Researcher: How does an antibody grip a mostly helical surface where acidic and basic side chains crowd together beside an exposed tryptophan and methionine? That is the problem posed by this YdeI/OmpD-associated family protein from Actinomycetes.

The target sequence is: MAAGEVLEVEVELDTAPRELEVPEPLAEALARDSRAQAFWETLSYSNRQWHVLQVTSAKTDTTRERRIEKSIGMLRDGRAR

The starting antibody Fv is: VH: QVQLQESGPGLVKPSETLSLTCTVSGSSIGSYWWHWVRQPPGKGLEGLGVILIRGKPGYNSALMSRVTISKDNSKSQVSLKMSSLTAADTAVYYCARDPIYDPNAVWGQGTTVTVSS VL: DIQMTQSPSSLSASLGDRVTISCSASQGVMGFLNWYQQKPDGTVKLLIYYASKLASGVPSRFSGSGSGTDYTLTISSLQPEDIATYYCQQDFGDTDTFGGGTKLEIK

Backbone model:
Amino acid sequence: MAAGEVLEVEVELDTAPRELEVPEPLAEALARDSRAQAFWETLSYSNRQWHVLQVTSAKTDTTRERRIEKSIGMLRDGRAR
Amino acid sequence: QVQLQESGPGLVKPSETLSLTCTVSGSSIGSYWWHWVRQPPGKGLEGLGVILIRGKPGYNSALMSRVTISKDNSKSQVSLKMSSLTAADTAVYYCARDPIYDPNAVWGQGTTVTVSS
Amino acid sequence: DIQMTQSPSSLSASLGDRVTISCSASQGVMGFLNWYQQKPDGTVKLLIYYASKLASGVPSRFSGSGSGTDYTLTISSLQPEDIATYYCQQDFGDTDTFGGGTKLEIK
Repeated sequence: MAAGEVLEVEVELDTAPRELEVPEPLAEALARDSRAQAFWETLSYSNRQWHVLQVTSAKTDTTRERRIEKSIGMLRDGRAR
Repeated sequence: QVQLQESGPGLVKPSETLSLTCTVSGSSIGSYWWHWVRQPPGKGLEGLGVILIRGKPGYNSALMSRVTISKDNSKSQVSLKMSSLTAADTAVYYCARDPIYDPNAVWGQGTTVTVSS
Repeated sequence: DIQMTQSPSSLSASLGDRVTISCSASQGVMGFLNWYQQKPDGTVKLLIYYASKLASGVPSRFSGSGSGTDYTLTISSLQPEDIATYYCQQDFGDTDTFGGGTKLEIK
């Protein structure tokens, strides 16, 4: 377990929280809507990830854009998911 | 209050193209989704398609080769074009605002289109 | 397209009855499910959006529930003005699709 003791060897642990990669189209949509952006910033990682997955799992450009716009509408309405 | 009014020809011939316009008053159209829906006599509602906020349309797969939906934000208008009409396209045609951004969704009164020789 | 199967296709009930209408989707729609009322004169009105949220001005006797593929509209106490045809509609896929409708009549 705790091996690392030995010493002070600078071991870079991968303990940092994983950053959520927000698809650029979703990030741009959030930036255009200050009310949605504000609510987005209150979300847990899990709820943000849910929105990202709806966008990244879309199989067509039309479905992807629909899901981005639905996410913005939900966020404006104060709905986490 | 938001109002939607469909307009266009009531009688069209087979093989021609239907053009309908939905004029929206009391609201801008740029922040909402807009739908076209039809109802043949004695039958249920059938979605034709939607136009998204940024202008991308989505179409009913059975009709997508014949349907075009567009909008003109400056005129507050949403348009439907449908080519290659047959008698099966006889229906009441409605435009509607999508409720996802606004719990006060609104439908137009509908306009009757008859396809006949 | 996502297919919506609505049942029953018609229903006759007495005033004051609890009425339940079901809607099943060919794939999960993640709560993006709306309910509409169409009066005999053709007028269409939103009742429920996001599966369970009541639209503006809609009486509280209407409620929606469900998740995944299965959704339900409930009228807790049927009133005379509820004579109508009811449609579910998903707005999750590339385009919206409607159920076949449920025609509700009062005995």

Modeller: Every structure and binding outcome here is a prediction, with no measurement behind it. H: and L: mark the antibody's heavy and light chains, and target residues have no prefix. Numbering is sequential along each chain.

Researcher: L:M30 in CDR-L1 rests on W50, and L:T95 in CDR-L3 grazes R66. L:M30S with L:T95V: keep or toss, on predicted binding?

Modeller: Either; predicted binding is about the same, so the starting design stays. Serine only brushes W50 and Q54, and valine still just grazes R66. Neither original side chain seems essential.

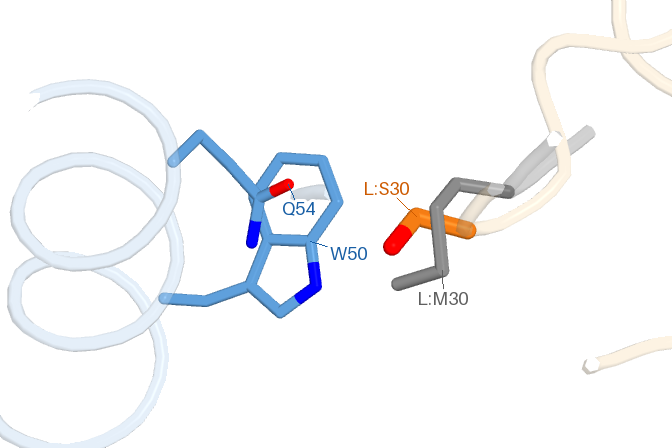
L:M30S beside W50 and Q54, with the old side chain gray, the new one orange and target residues blue. Each close-up shows one of several predicted models, with close polar atoms joined by dashes; only those that persist from model to model count as bonds in the text.

Researcher: H:I53 in CDR-H2 lies against E69 and hydrogen-bonds to it through the backbone. L:F92 in CDR-L3 packs against R67. Does H:I53K with L:F92Y show enhanced predicted affinity?

Modeller: Yes, greatly enhanced, and this becomes the best design so far. The lysine forms a salt bridge with E69. The tyrosine stays on R67, adds a backbone hydrogen bond to it, and hydrogen-bonds to Q54. Nearby, H:K56 pairs with E65, although H:W33 and H:R54 lose hydrogen bonds to E69. Both mutations supply a suitable polar partner, so I can't divide the credit.

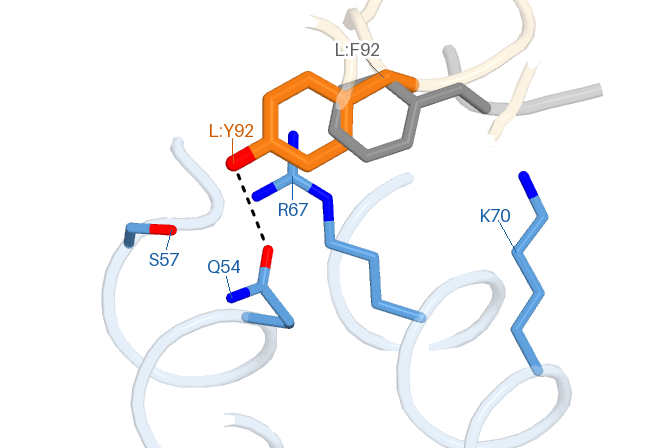
L:F92Y with target residues Q54, S57, R67 and K70.

Researcher: H:Y101 in CDR-H3 covers K70, G73 and M74, while L:M30 now barely reaches W50 and Q54. Should H:Y101F with L:M30S be considered a gain-of-binding variant?

Modeller: No, predicted binding is neutral, and neither is carried forward. Phenylalanine still covers K70 and M74, and serine remains marginal. The ring at H:101 probably does the packing with little need for a hydroxyl.

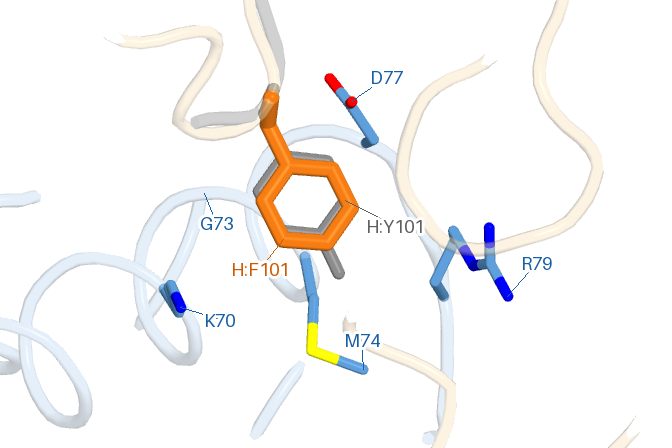
H:Y101F with K70, G73, M74, D77 and R79.

Researcher: L:Y92 bonds to Q54 and lies along R67. Does L:Y92L strengthen or weaken the modelled complex?

Modeller: It weakens it severely. Leucine keeps the packing and backbone bond with R67 but has nothing to offer Q54. Hydrophobic bulk alone appears insufficient, though the ring and hydroxyl disappear together and either could matter.

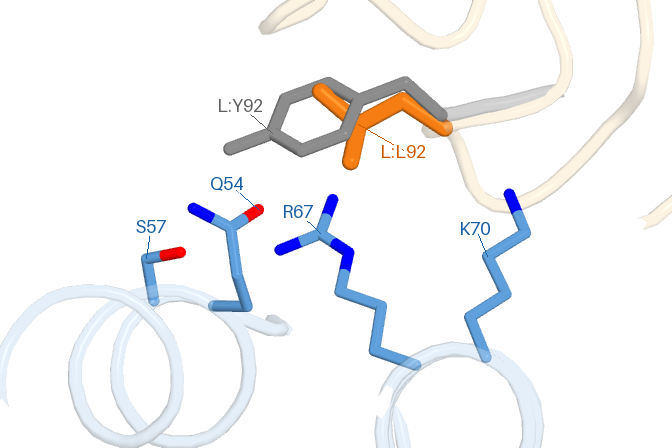
L:Y92L with Q54, S57, R67 and K70.

Researcher: L:Y50 in CDR-L2 lies against M74, R79 and R81, and L:D94 in CDR-L3 hydrogen-bonds to T63. Does L:Y50H with L:D94N reduce predicted affinity?

Modeller: Yes, it reduces it. Histidine contacts R79 and hydrogen-bonds to it, but leaves M74 and R81. Asparagine keeps the T63 bond. The cost could come from the smaller ring or from removing a negative charge near a basic stretch of the target.

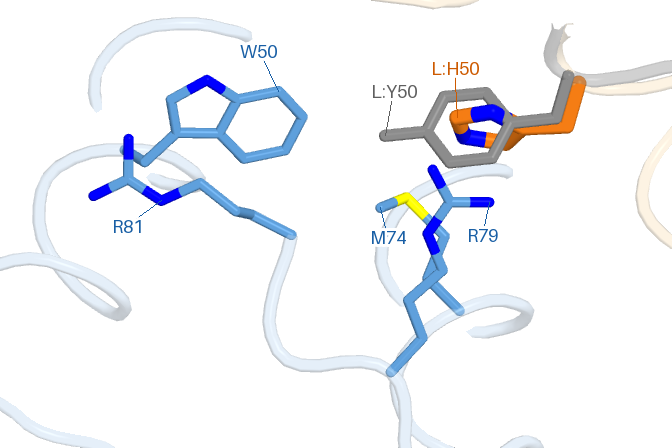
L:Y50H with W50, M74, R79 and R81.

Researcher: Back at L:Y92, with its hold on Q54 and R67, where does L:Y92V land relative to the best design so far?

Modeller: Far below it in the predictions. Valine only skims T63, R66 and R67. Its neighbours L:G93 and L:D94 pick up hydrogen bonds to R66 and T60, but these evidently can't compensate. A short, branched side chain probably lacks the reach needed here.

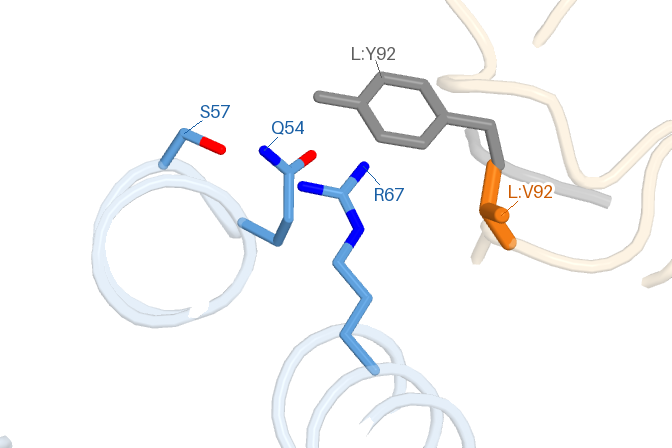
L:Y92V with Q54, S57 and R67.

Researcher: Next to that same tyrosine, L:G93 lightly touches T63, R66 and R67. L:Y92N with L:G93T: keep or toss?

Modeller: Toss; predicted binding worsens sharply. Asparagine retains the backbone bond to R67 but loses both the packing and Q54. Threonine makes a backbone bond to R66, while CDR-H2 gives up contacts with R66 and T62. Polarity alone doesn't seem to replace tyrosine, though the threonine may share the blame.

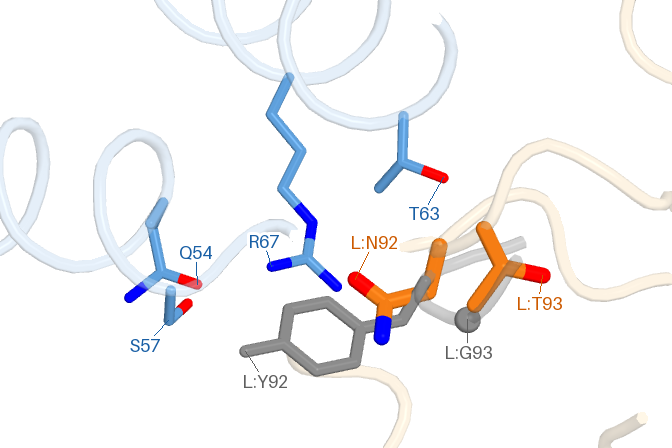
L:Y92N and L:G93T with Q54, S57, T63 and R67.

Researcher: With L:Y92 bonded to Q54 and L:D94 to T63, does L:Y92F with L:D94I show enhanced predicted affinity?

Modeller: No, it is greatly diminished. The complex has no reliable predicted arrangement, so I can't describe new contacts. Both mutations remove hydrogen-bonding groups, but the starting design manages with phenylalanine at L:92, so the missing hydroxyl is unlikely to be the whole explanation.

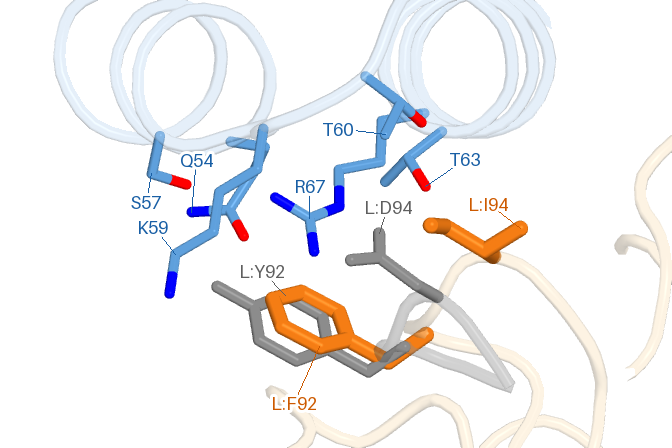
L:Y92F and L:D94I with Q54, S57, K59, T60, T63 and R67.

Researcher: L:F32 in CDR-L1 sits against W50 and K70. Should L:F32L be considered a gain-of-binding variant?

Modeller: No, it is predicted to lose a great deal of binding. Leucine touches K70 and M74 but no longer W50. The salt bridge from H:D98 to R66 goes too, as does the contact of L:Y50 with R79. A broad aromatic face probably fits between the tryptophan and lysine as leucine cannot.

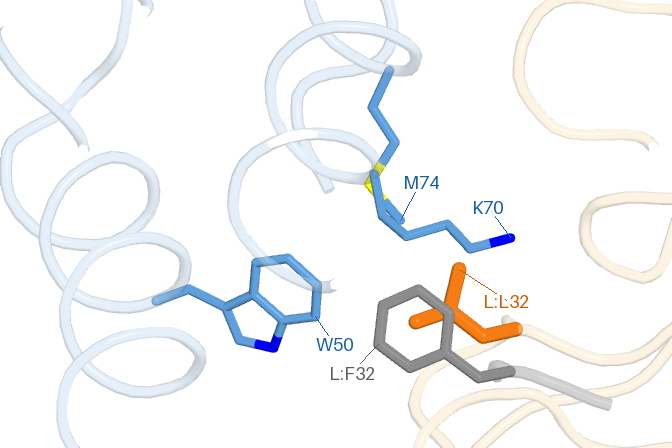
L:F32L with W50, K70 and M74.

Researcher: H:V50 in CDR-H2 leans on R66, and L:D94 bonds to T63. Does H:V50E with L:D94K strengthen or weaken the modelled complex?

Modeller: It weakens it greatly, and the placement on the target is too uncertain to interpret. Lysine might be repelled by K59 and R66, or glutamate might be costly to bury. Both are conjectures.

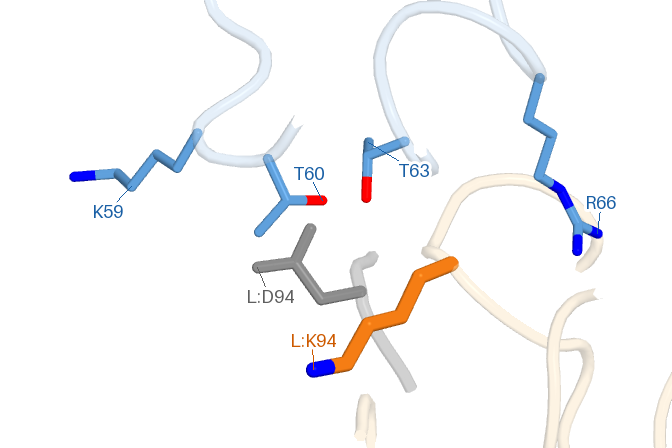
L:D94K with K59, T60, T63 and R66.

Researcher: H:P57 in CDR-H2 makes a backbone hydrogen bond to T62. L:D91 in CDR-L3 holds K70 by a salt bridge and a backbone bond. Does H:P57F with L:D91Y reduce predicted affinity?

Modeller: Yes, heavily. Phenylalanine barely meets T62. Tyrosine lies against K70 and keeps the backbone bond, but the charge pairing is gone. L:Y92 also loses Q54, which suggests that the added bulk disturbs the surrounding fit.

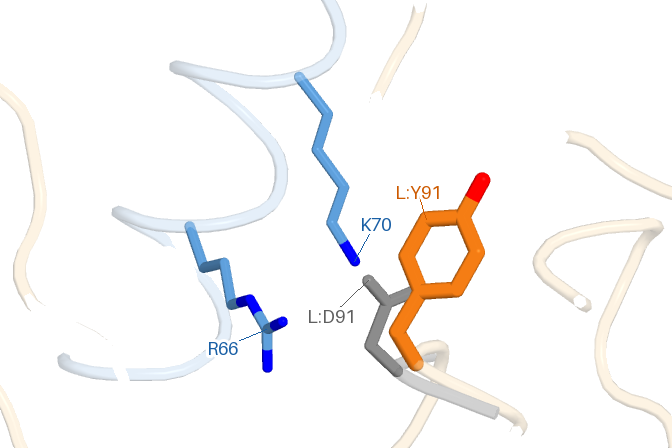
L:D91Y with R66 and K70.

Researcher: In CDR-H2, H:L52 nestles against T62, E65 and R66, while H:R54 sits near the like charge of R32. Where does H:L52I with H:R54L land?

Modeller: Below the best design so far in predicted binding. Isoleucine loses R66, and the new leucine finds no lasting partner. H:K56 and H:P57 also come away from T62. Any relief of repulsion is apparently outweighed by a looser loop.

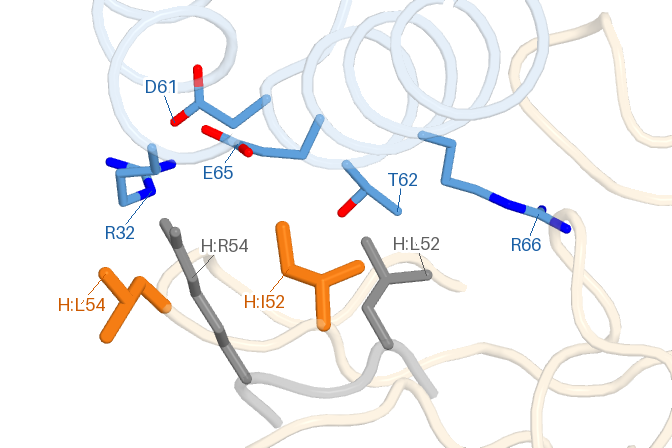
H:L52I and H:R54L with R32, D61, T62, E65 and R66.

Researcher: H:W33 in CDR-H1 presses against R66 and E69. H:W33N: keep or toss?

Modeller: Keep; predicted binding improves, making this the best design so far. Asparagine itself hardly touches R66, but H:H35 now hydrogen-bonds to that arginine and H:I100 packs against it, while H:V50 lets go. Removing the large indole may let its neighbours settle around R66.

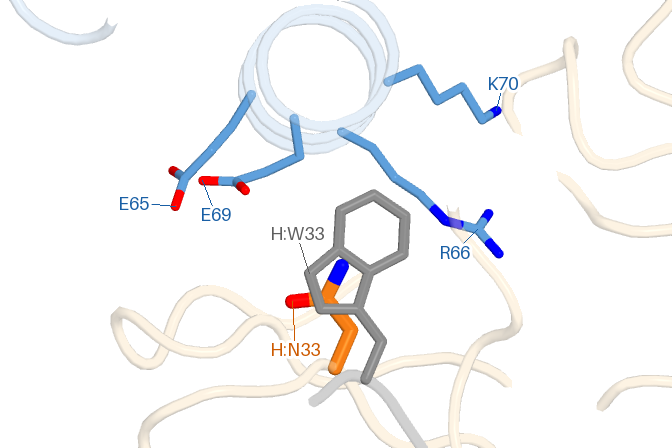
H:W33N with E65, R66, E69 and K70.

Researcher: L:K53 in CDR-L2 forms a salt bridge with D77, as L:D91 does with K70. Does L:K53Y with L:D91N show enhanced predicted affinity?

Modeller: No, diminished. Tyrosine lies against R79 instead, asparagine keeps only the backbone bond to K70, and H:H35 loses its bond to R66. Giving up the charge pairs is a plausible cause, though their separate worth is unclear.

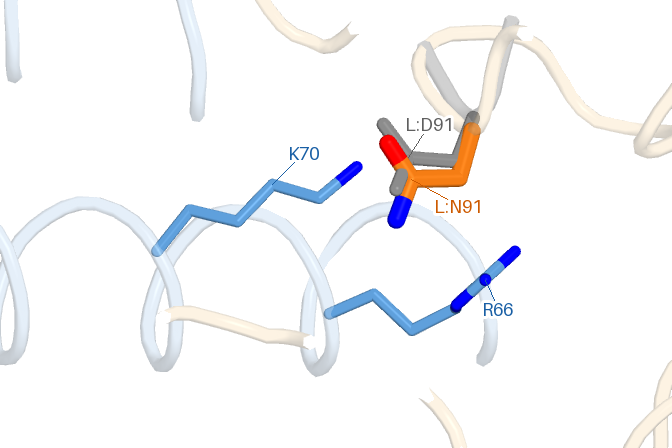
L:D91N with R66 and K70.

Researcher: H:D98 in CDR-H3 has a salt bridge with R66, and L:M30 just brushes W50 and Q54. Should H:D98Y with L:M30Q be considered a gain-of-binding variant?

Modeller: Yes, it gains predicted binding and becomes the best design so far. Glutamine hydrogen-bonds to W50, which serine at this position does not. Tyrosine only grazes R66, and H:H35 and H:I100 lose their contacts with it. The W50 bond may help, but neither mutation is tested alone, and the contacts don't explain why the losses at R66 are tolerated.

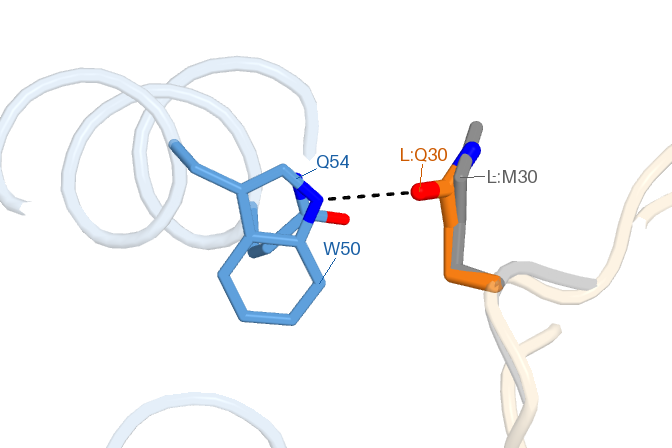
L:M30Q with W50 and Q54.

Researcher: H:K56 in CDR-H2 rests against D61 and T62. Does H:K56L strengthen or weaken the modelled complex?

Modeller: It does neither, so lysine stays. Leucine keeps the contact with D61 and drops T62. Despite the nearby acidic residues, a positive charge seems dispensable here.

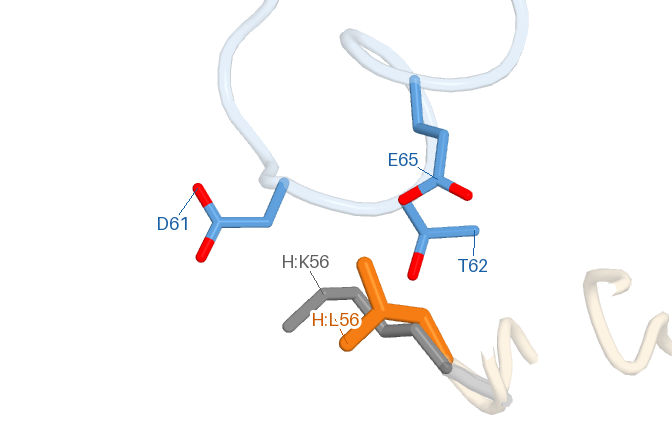
H:K56L with D61, T62 and E65.

Researcher: H:P57 has its backbone bond to T62. Does H:P57L reduce predicted affinity?

Modeller: No, it leaves it about as is, and proline stays. Leucine makes the same bond, and H:K56 gains a salt bridge with E65 to no evident benefit. A backbone contact can survive a new side chain, although the earlier phenylalanine variant warns that not every one may fit.

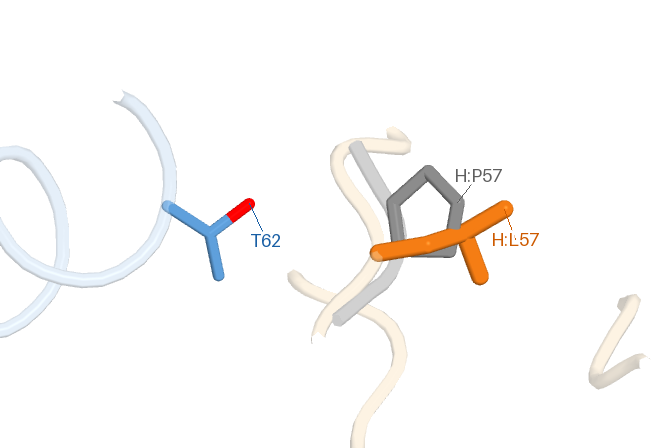
H:P57L with T62.

Researcher: H:L52 still contacts T62, E65 and R66, and L:D94 still bonds to T63. Where does H:L52I with L:D94N land?

Modeller: Below the best design so far, by prediction. Both new residues keep those partners and only H:K56 slips off T62, so the contacts explain little. Each mutation also appears in an earlier weaker variant, but neither is isolated. Side-chain branching or lost charge could be responsible.

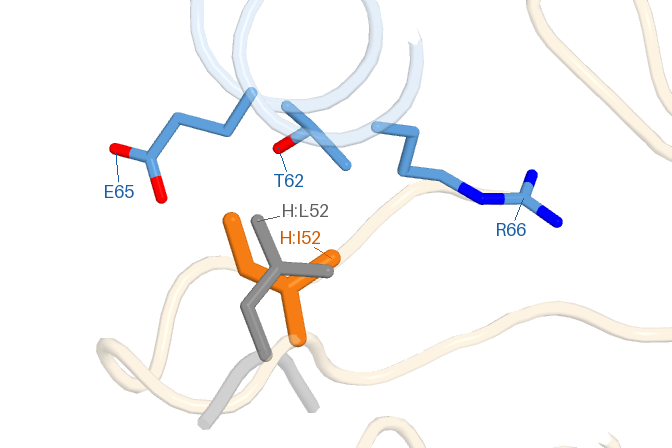
H:L52I with T62, E65 and R66.

Researcher: Which design comes out best overall?

Modeller: The one carrying H:W33N, H:I53K, H:D98Y, L:M30Q and L:F92Y. It is predicted to bind far better than the starting design, with a confidently modelled interface.

Its sequence is: VH: QVQLQESGPGLVKPSETLSLTCTVSGSSIGSYNWHWVRQPPGKGLEGLGVILKRGKPGYNSALMSRVTISKDNSKSQVSLKMSSLTAADTAVYYCARYPIYDPNAVWGQGTTVTVSS VL: DIQMTQSPSSLSASLGDRVTISCSASQGVQGFLNWYQQKPDGTVKLLIYYASKLASGVPSRFSGSGSGTDYTLTISSLQPEDIATYYCQQDYGDTDTFGGGTKLEIK

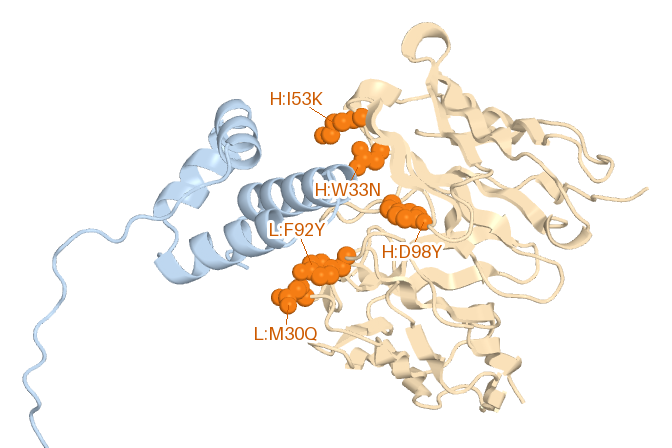
The whole final complex, with the target pale blue, the binder pale orange and side chains that differ from the start as orange spheres.

Researcher: What does this target want from a binder?

Modeller: The predictions most clearly favor two light-chain aromatics: tyrosine at L:92, lying along R67 and bonding to Q54, and phenylalanine at L:32, against W50, K70 and M74. Aliphatic replacements at either position are costly. H:Y101 and L:Y50 add rings around M74 and R79, and phenylalanine appears acceptable at H:101.

Near R66 and E69, they favor asparagine over tryptophan at H:33, and in the final model it hydrogen-bonds to E69. Lysine at H:53, glutamine at L:30 and tyrosine at H:98 belong to improved variants, though each arrives with a second mutation. The lysine ends up packed against E69 without its earlier salt bridge.

The predictions also lean toward keeping leucine at H:52 and the acidic CDR-L3, where L:D91 meets K70, L:D94 bonds to T63 and L:D96 pairs with R66. Replacing H:L52, L:D91 or L:D94 is best avoided, although that evidence comes from paired mutations and L:D96 is untested. H:56 and H:57 each tolerate leucine. Overall, the predictions favor well-fitted rings and well-placed polar groups over simply adding bulk or salt bridges.